The target is a bacterial acyl-CoA thioesterase.

Target sequence: MLVNSVERKIMWGDLDSLGIVFYPRFYEWIDASGHLFFEALGFNLGEVWKQRQICFGLVKTSCEYLAPGRYHQQIRIDTKVAELAAKTVTLDHRIIDAASQALMVQGLEKRICLDVSDSERFHARDIPADIHRALEQSAR

Starting minibinder sequence: SNFKMIVEIDFEKLKTEEDLEEALKKLEKSFLKAVSKTDDPEDLLGLKQLVKEQAEYIKAYFN

Predicted starting complex, target first:
Amino acid sequence: MLVNSVERKIMWGDLDSLGIVFYPRFYEWIDASGHLFFEALGFNLGEVWKQRQICFGLVKTSCEYLAPGRYHQQIRIDTKVAELAAKTVTLDHRIIDAASQALMVQGLEKRICLDVSDSERFHARDIPADIHRALEQSAR
Amino acid sequence: SNFKMIVEIDFEKLKTEEDLEEALKKLEKSFLKAVSKTDDPEDLLGLKQLVKEQAEYIKAYFN
């Protein structure tokens, strides 16, 4: 089972304009960690879009928020495959306080493989065999 | 934990004004459930910020 890990520190730019509880960055961090998971498998999703006319469109997210972020807190974001089908992949993202190891956020992110060769009409398609094999092997 | 809220967003269903209204109602229900489970003022403040930011995100995605 591959778990990709990304570390970051919560800084002032990550806080709400009121300077209190931090929530607005978790979605952005989860999205970035999803892209980095594909990169760990050898696939840059920006290049996949440009060169192969394929993208992984966002279908659904389900996030459980358990603790707020604080200024200067060190966090780790762990990403792994939760479910894999012919056309869809669900990633499990966990945001963890690096000092205490406490779970702060657990998110499931489901994406669907889309043929985007026609900018007016995107269509669901099977995940290409090379990408699907890499995702499948990462889940073992 | 005394701070817990579940937020689900179904992006495929977010197509019409009725869909947006339903998504925001679902978010409000999740907020009220989370509020009913805590009496900690700091948790309540955090939940208020979370629901506000999630509502803004859903609206931005729709538009």
């Amino acid at each position: 089972m591959l778990v990709n890990s990304v570390e970051r520190k919560i800084m002032w730019g990550d806080l709400d304009s009121l300077g209190i509880v931090f929530y607005p960055r978790f979605y952005e961090w989860i999205d970035a960690s999803g892209h980095l998971f594909f990169e760990a498998l050898g696939f840059n999703l920006g290049e996949v879009w440009k060169q192969r006319q394929i993208c992984f469109g966002l279908v659904k997210t389900s996030c459980e928020y358990l603790a707020p972020g604080r200024y200067h807190q060190q966090i780790r974001i762990d990403t792994k495959v939760a479910e894999l089908a012919a056309k869809t992949v669900t990633l499990d993202h966990r945001i963890i306080d690096a000092a205490s190891q406490a779970l702060m956020v657990q998110g499931l992110e489901k994406r669907i493989c889309l043929d985007v060769s026609d900018s007016e009409r995107f269509h669901a398609r099977d995940i290409p065999a090379d990408i699907h094999r890499a995702l499948e092997q990462s889940a073992r | 934990s005394n701070f817990k809220m579940i937020v689900e967003i179904d992006f495929e269903k977010l197509k019409t004004e009725e869909d947006l209204e339903e998504a925001l109602k679902k978010l409000e229900k999740s907020f009220l459930k989370a509020v009913s489970k805590t009496d900690d003022p700091e948790d309540l403040l955090g939940l208020k910020q979370l629901v506000k930011e999630q509502a803004e995100y859903i609206k931005a995605y729709f538009n």

All structures and binding outcomes described here were computed from models of the binder with its target, and none was measured.

The first variant carried Met5Asp, in the binder's first strand, where the methionine's backbone was hydrogen-bonded to that of target Tyr65. The swap was predicted to weaken binding, and the starting design remained the incumbent, the best design so far. The variant could not be placed reliably on the target. Although any residue but proline can offer the same backbone groups, aspartate is a poor strand former and may have unsettled the pairing.

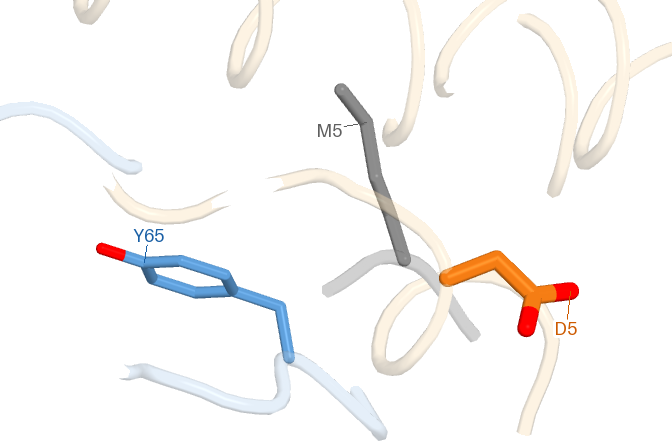
Met5Asp beside target Tyr65, overlaid on the earlier design's pose, with the old side chain in gray, the new one in orange and the target in blue. Here and below, any dashes link polar atoms that lie close in one sampled model; the text counts only contacts that most of the models share.

Gln49Trp changed a residue in the binder's second helix that only grazed target Asp16 and Leu18. Computed binding went down, and the swap was dropped. No dependable bound arrangement emerged, perhaps because the large indole ring was hard to accommodate beside this target loop.

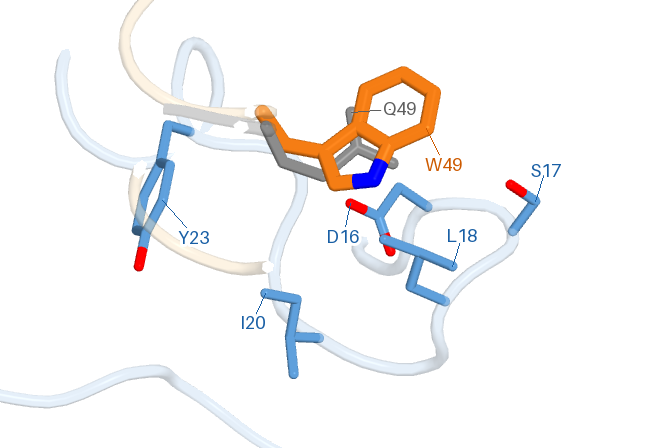
Gln49Trp with target Asp16, Ser17, Leu18, Ile20 and Tyr23.

Back in the binder's strand, Glu8Trp replaced a glutamate that lay against target Lys60. Predicted affinity decreased, so Glu8 stayed. The variant's position on the target was uncertain, but an acidic side chain plausibly suited the neighboring positive charge better than a bulky aromatic one.

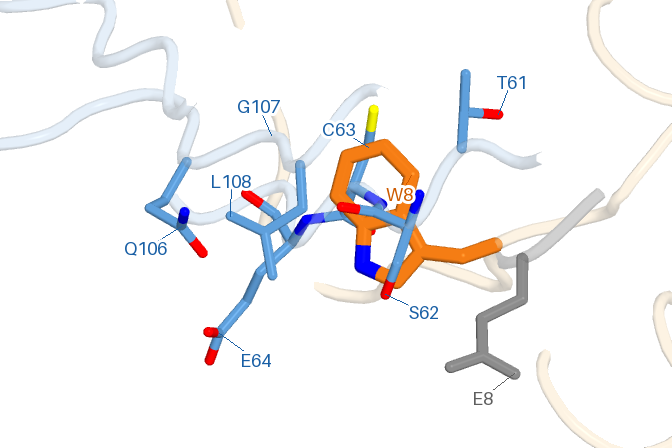
Glu8Trp overlaid on the earlier design's pose, near target Thr61 to Glu64 and Gln106 to Leu108.

Phe3Asp altered the loop ahead of that strand, where the phenylalanine nestled among target Tyr23, Tyr65, Leu66 and Ala67. The swap was computed to be unfavorable and was discarded. The model gave no trustworthy complex. A short, charged side chain was probably a poor substitute for a ring on this largely nonpolar patch, since burying a carboxylate means stripping away its water.

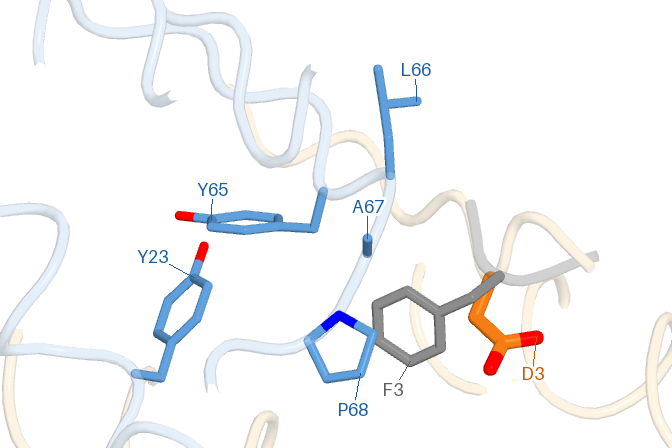
Phe3Asp among target Tyr23, Tyr65, Leu66, Ala67 and Pro68.

In the loop at the strand's other end, Phe11Gln replaced a binder residue that contacted target Leu58, Val59, Lys60 and Thr61 and shared a backbone hydrogen bond with Val59. Computed binding fell below the incumbent's. With no reliable placement to inspect, the likely explanation was that a flexible, polar amide could not stand in for the broad nonpolar face of the ring.

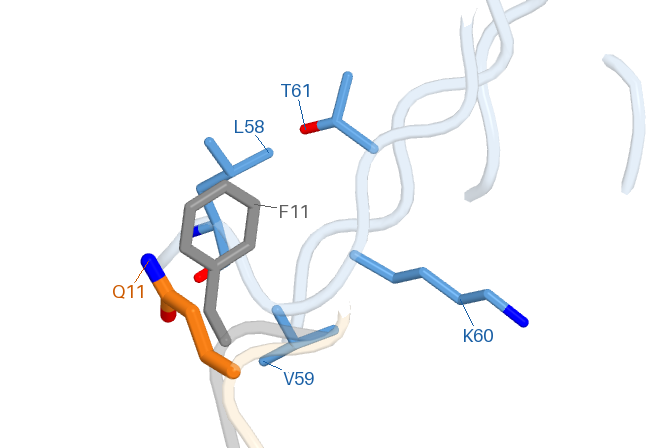
Phe11Gln against target Leu58, Val59, Lys60 and Thr61.

Phe11Ala cut the same side chain, which lay along target Leu58 to Thr61, down to a methyl group. This swap was also predicted to weaken binding, and Phe11 was retained. The binding mode was again unresolved. Because both a polar replacement and a small nonpolar one did worse, the position appeared to need size as well as hydrophobicity.

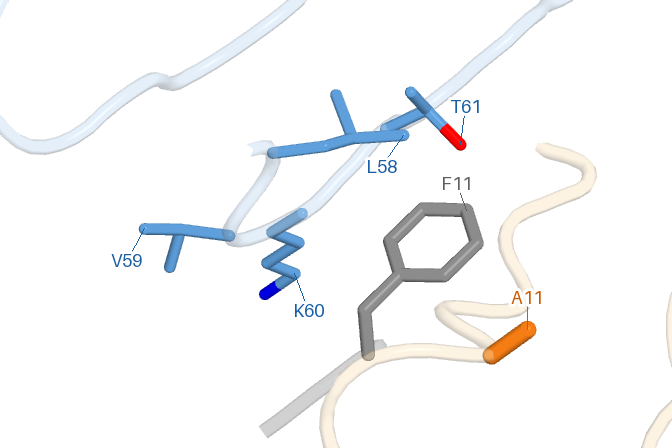
Phe11Ala overlaid on the earlier design's pose, with target Leu58 to Thr61.

Gln49Lys put a positive charge at the helical position where glutamine lightly touched target Asp16 and Leu18. Predicted affinity was about unchanged, and the incumbent stood. The lysine lay against target Asp16 and Ile20, formed a salt bridge with Asp16 and hydrogen-bonded to the backbone of Val21. The cost of desolvating and ordering a long, charged side chain may have canceled what those contacts offered.

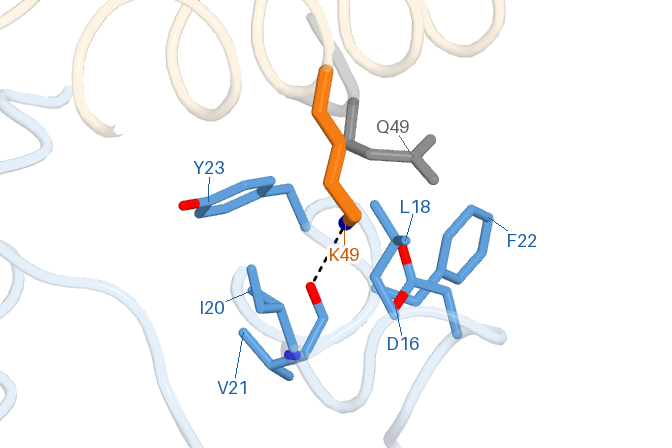
Gln49Lys with target Asp16, Leu18 and Ile20 to Tyr23.

The next variant, Ile9Asp, changed a binder strand residue whose backbone paired with that of target Thr61. It was computed to be unfavorable and was set aside. No convincing bound structure was obtained. Branched, nonpolar isoleucine favors strand geometry, so a small polar replacement may have loosened both the strand and the packing around it.

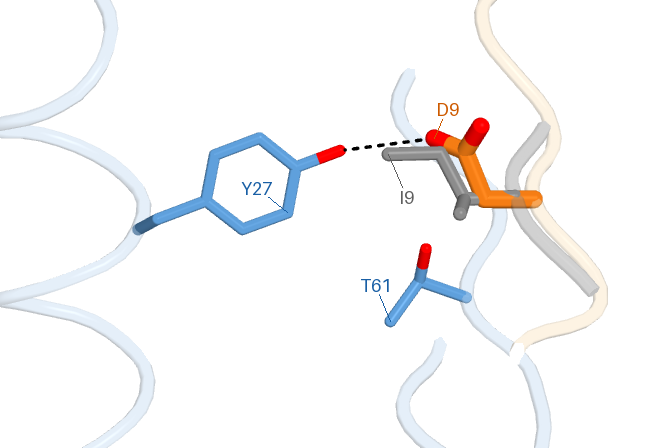
Ile9Asp near target Tyr27 and Thr61.

Glu53Arg reversed a charge in the binder's second helix, where the glutamate rested on target Pro24 and sat close to the like-charged Asp16. Computed binding went down, leaving Glu53 in place. The arginine variant had no well-defined position on the target, and the contacts did not explain the result. An apparent charge repulsion was, by itself, a poor guide to what the site would accept.

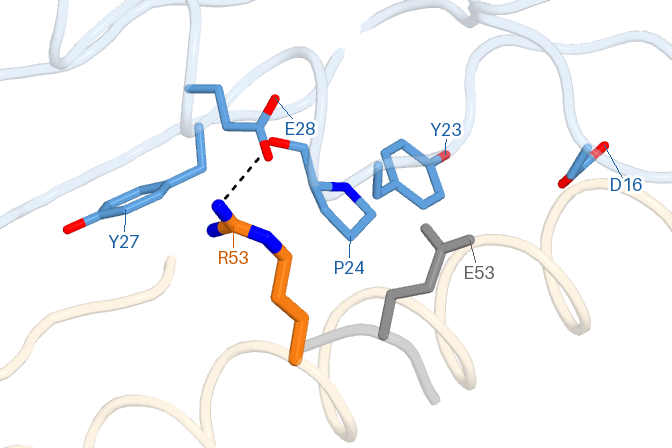
Glu53Arg with target Asp16, Tyr23, Pro24, Tyr27 and Glu28.

Val7Trp enlarged a residue in the middle of the binder's strand that leaned on target Tyr65 and made a backbone hydrogen bond with Cys63. Predicted affinity decreased, and the valine was kept. The complex could not be modeled with confidence. Tryptophan may have been too large for the space beside target Tyr65, pushing the paired strands apart.

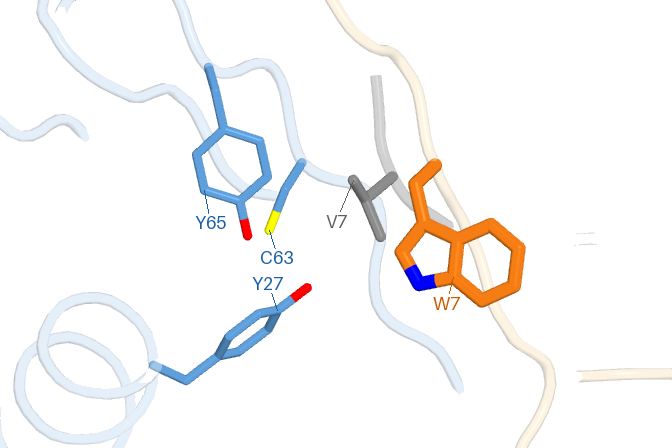
Val7Trp beside target Tyr27, Cys63 and Tyr65.

Leu45Ala shortened a side chain in the binder's second helix that had pressed against target Ile20. Computed binding went up sharply, and this variant became the incumbent. The alanine itself only brushed target Leu18, but contacts appeared elsewhere: binder Ile9 met target Tyr27, binder Gln49 hydrogen-bonded to target Asp16, and binder Glu53 settled against that same aspartate. The leucine may have been propping the helix away from the target, so that a smaller, helix-friendly residue let its neighbors fit more closely.

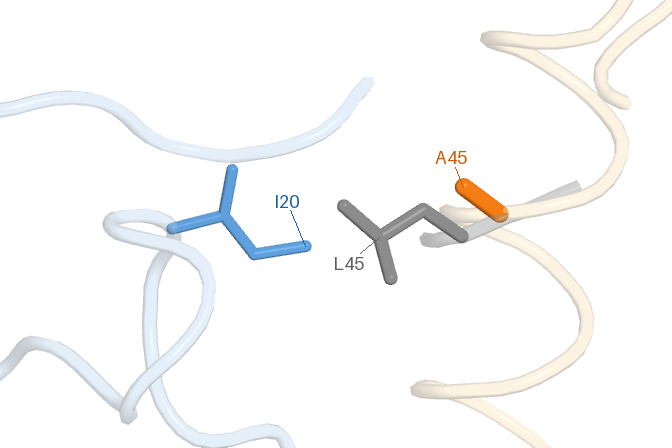
Leu45Ala next to target Ile20.

Gln49Lys was then made on the Leu45Ala incumbent, in which the glutamine contacted target Asp16 and Leu18 and hydrogen-bonded to Asp16. This time the swap was predicted to weaken binding greatly, and it was rejected. The lysine again formed a salt bridge with target Asp16 and a hydrogen bond to the Val21 backbone, and it touched Ile20 and Tyr23, while binder Glu53 lost its packing against Asp16. The glutamine was now better engaged, so there was probably more to lose by replacing it. A swap that is neutral in one design can be costly in a close relative.

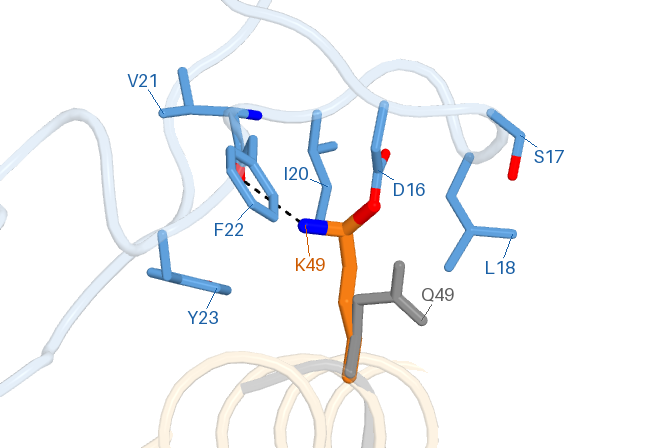
Gln49Lys with target Asp16, Ser17, Leu18 and Ile20 to Tyr23.

Gly46Ile added a side chain to the binder's second helix, where the glycine had made only glancing contact with target Leu18 and Tyr23. Predicted affinity increased by a large margin, making the design with Leu45Ala+Gly46Ile the new incumbent. The isoleucine fitted against target Ile20 and Pro68, and binder Gln49 gained a hydrogen bond to target Ser17. It likely filled a nonpolar gap between the target's loops, and replacing flexible glycine may also have steadied the helix. Target Ile20 thus regained a hydrophobic partner, one position along from the leucine it had lost.

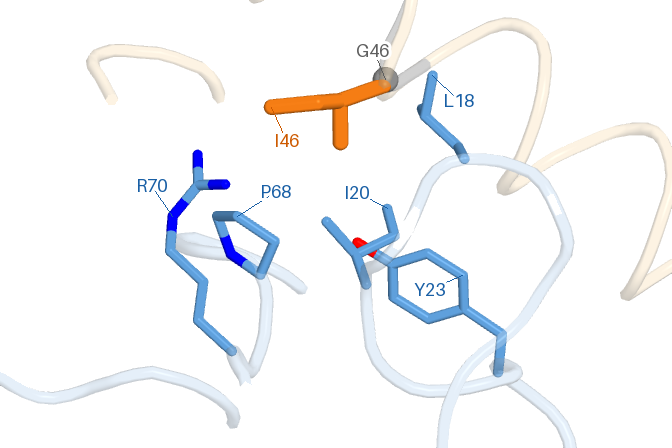
Gly46Ile among target Leu18, Ile20, Tyr23, Pro68 and Arg70.

In the binder's strand, Ile6Thr replaced a side chain that lay across target Glu64. Computed binding hardly moved, so the swap was not carried forward. The threonine only skimmed target Ser62, Cys63 and Glu64, and the salt bridge from binder Lys4 to Glu64 disappeared. Those contacts may have contributed little, and threonine, which branches near the backbone as isoleucine does, probably preserved the strand's shape.

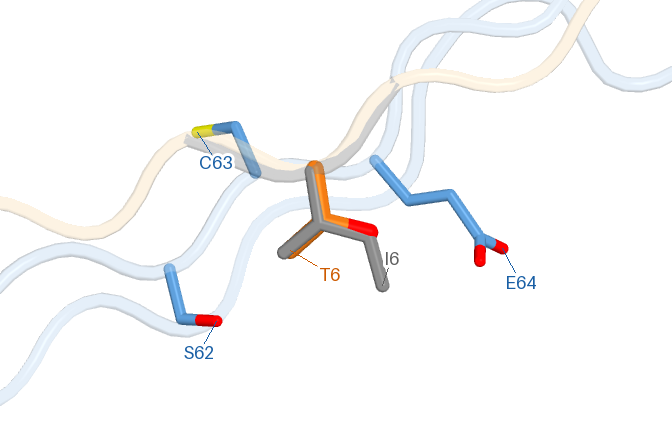
Ile6Thr along target Ser62, Cys63 and Glu64.

Ile9Ser revisited the binder residue paired with the backbone of target Thr61, whose side chain by now also rested on target Tyr27. The swap was computed to be strongly unfavorable, and the incumbent held. Serine kept the backbone hydrogen bond but no longer reached Tyr27. Packing was also lost between binder Phe11 and target Lys60, and between binder Gln54 and target Tyr65. Together with Ile9Asp, this suggested that nonpolar bulk here supported the surrounding interface in a way that backbone pairing alone could not.

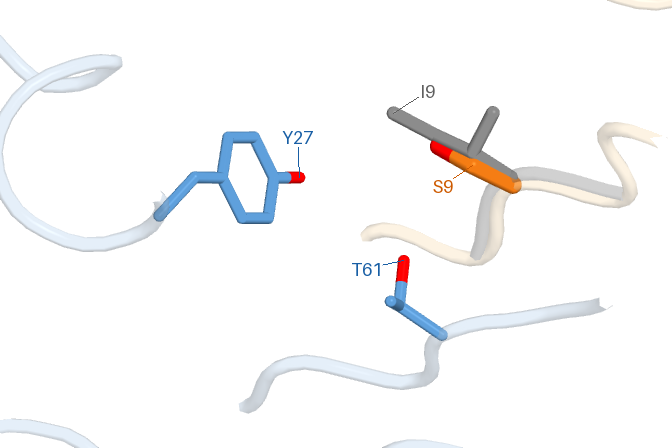
Ile9Ser near target Tyr27 and Thr61.

Tyr57Phe removed the hydroxyl from a ring in the binder's second helix that sat against target Pro24 and Tyr27. Predicted affinity stayed about the same, and the incumbent kept its tyrosine. Phenylalanine touched the same target residues, which implied that the ring did the packing and the hydroxyl added little.

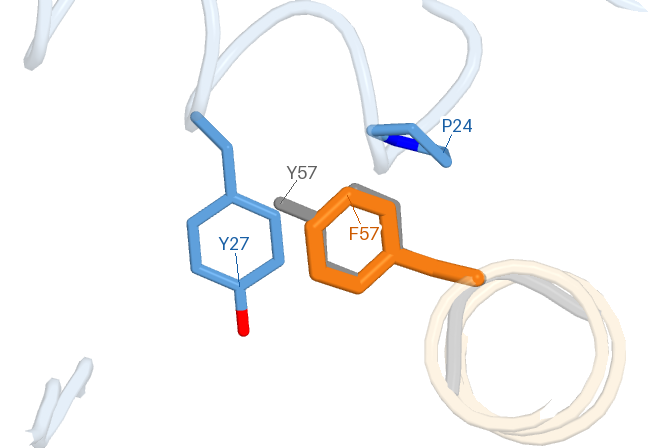
Tyr57Phe against target Pro24 and Tyr27.

Lys4Arg exchanged one basic residue for another in the binder's opening loop, where the lysine contacted target Glu64 and Leu66 and formed a salt bridge with Glu64. The swap was computed to be roughly neutral and was not adopted. Arginine reproduced both the packing and the salt bridge, so either long, positive side chain seemed to serve.

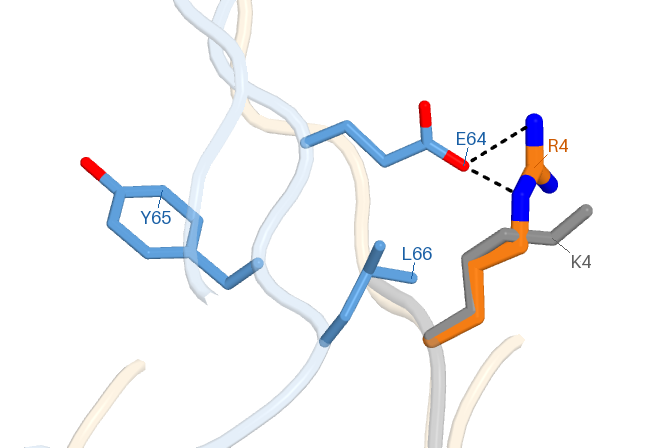
Lys4Arg beside target Glu64, Tyr65 and Leu66.

The best design overall carried Leu45Ala+Gly46Ile. It was predicted to bind far more strongly than the starting design, and its interface was modeled with confidence.

Final minibinder sequence: SNFKMIVEIDFEKLKTEEDLEEALKKLEKSFLKAVSKTDDPEDLAILKQLVKEQAEYIKAYFN

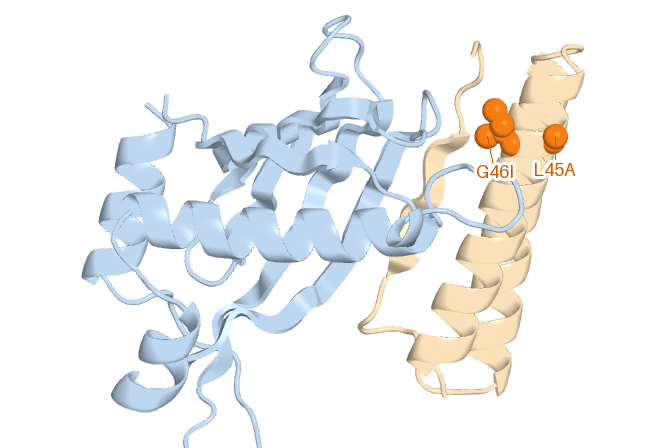
The whole final complex, with the target in pale blue, the binder in pale orange and the side chains from Leu45Ala+Gly46Ile as orange spheres.

For this target, the predictions favored a binder that paired edge to edge with the target strand running from Val59 to Tyr65, through the backbones of binder Met5, Val7, Ile9 and Phe11. They favored phenylalanine at binder positions 3 and 11 to anchor the ends of that segment, a compact nonpolar residue at 7 and a substantial hydrophobic one at 9. In the final model, binder Lys4, Glu8 and Glu42 formed salt bridges with target Glu64, Lys60 and Arg70, respectively, although the first appeared dispensable and the last was never tested.

On the binder's second helix, the predictions favored a small residue at 45 and a branched hydrophobic one at 46, reaching target Ile20 and Pro68. Glutamine suited position 49, where it hydrogen-bonded to target Asp16 and Ser17, glutamate was preferred to arginine at 53, and either tyrosine or phenylalanine served at 57. Binder Leu50 and Gln54 also engaged the target's tyrosines but were not varied. Conservative swaps at 4, 6 and 57 made little difference to computed binding. The predictions argued against aspartate at 3, 5 or 9, serine at 9, loss of the ring at 11, tryptophan at 7, 8 or 49, and a positive charge at 53 or, once Ala45 was in place, at 49.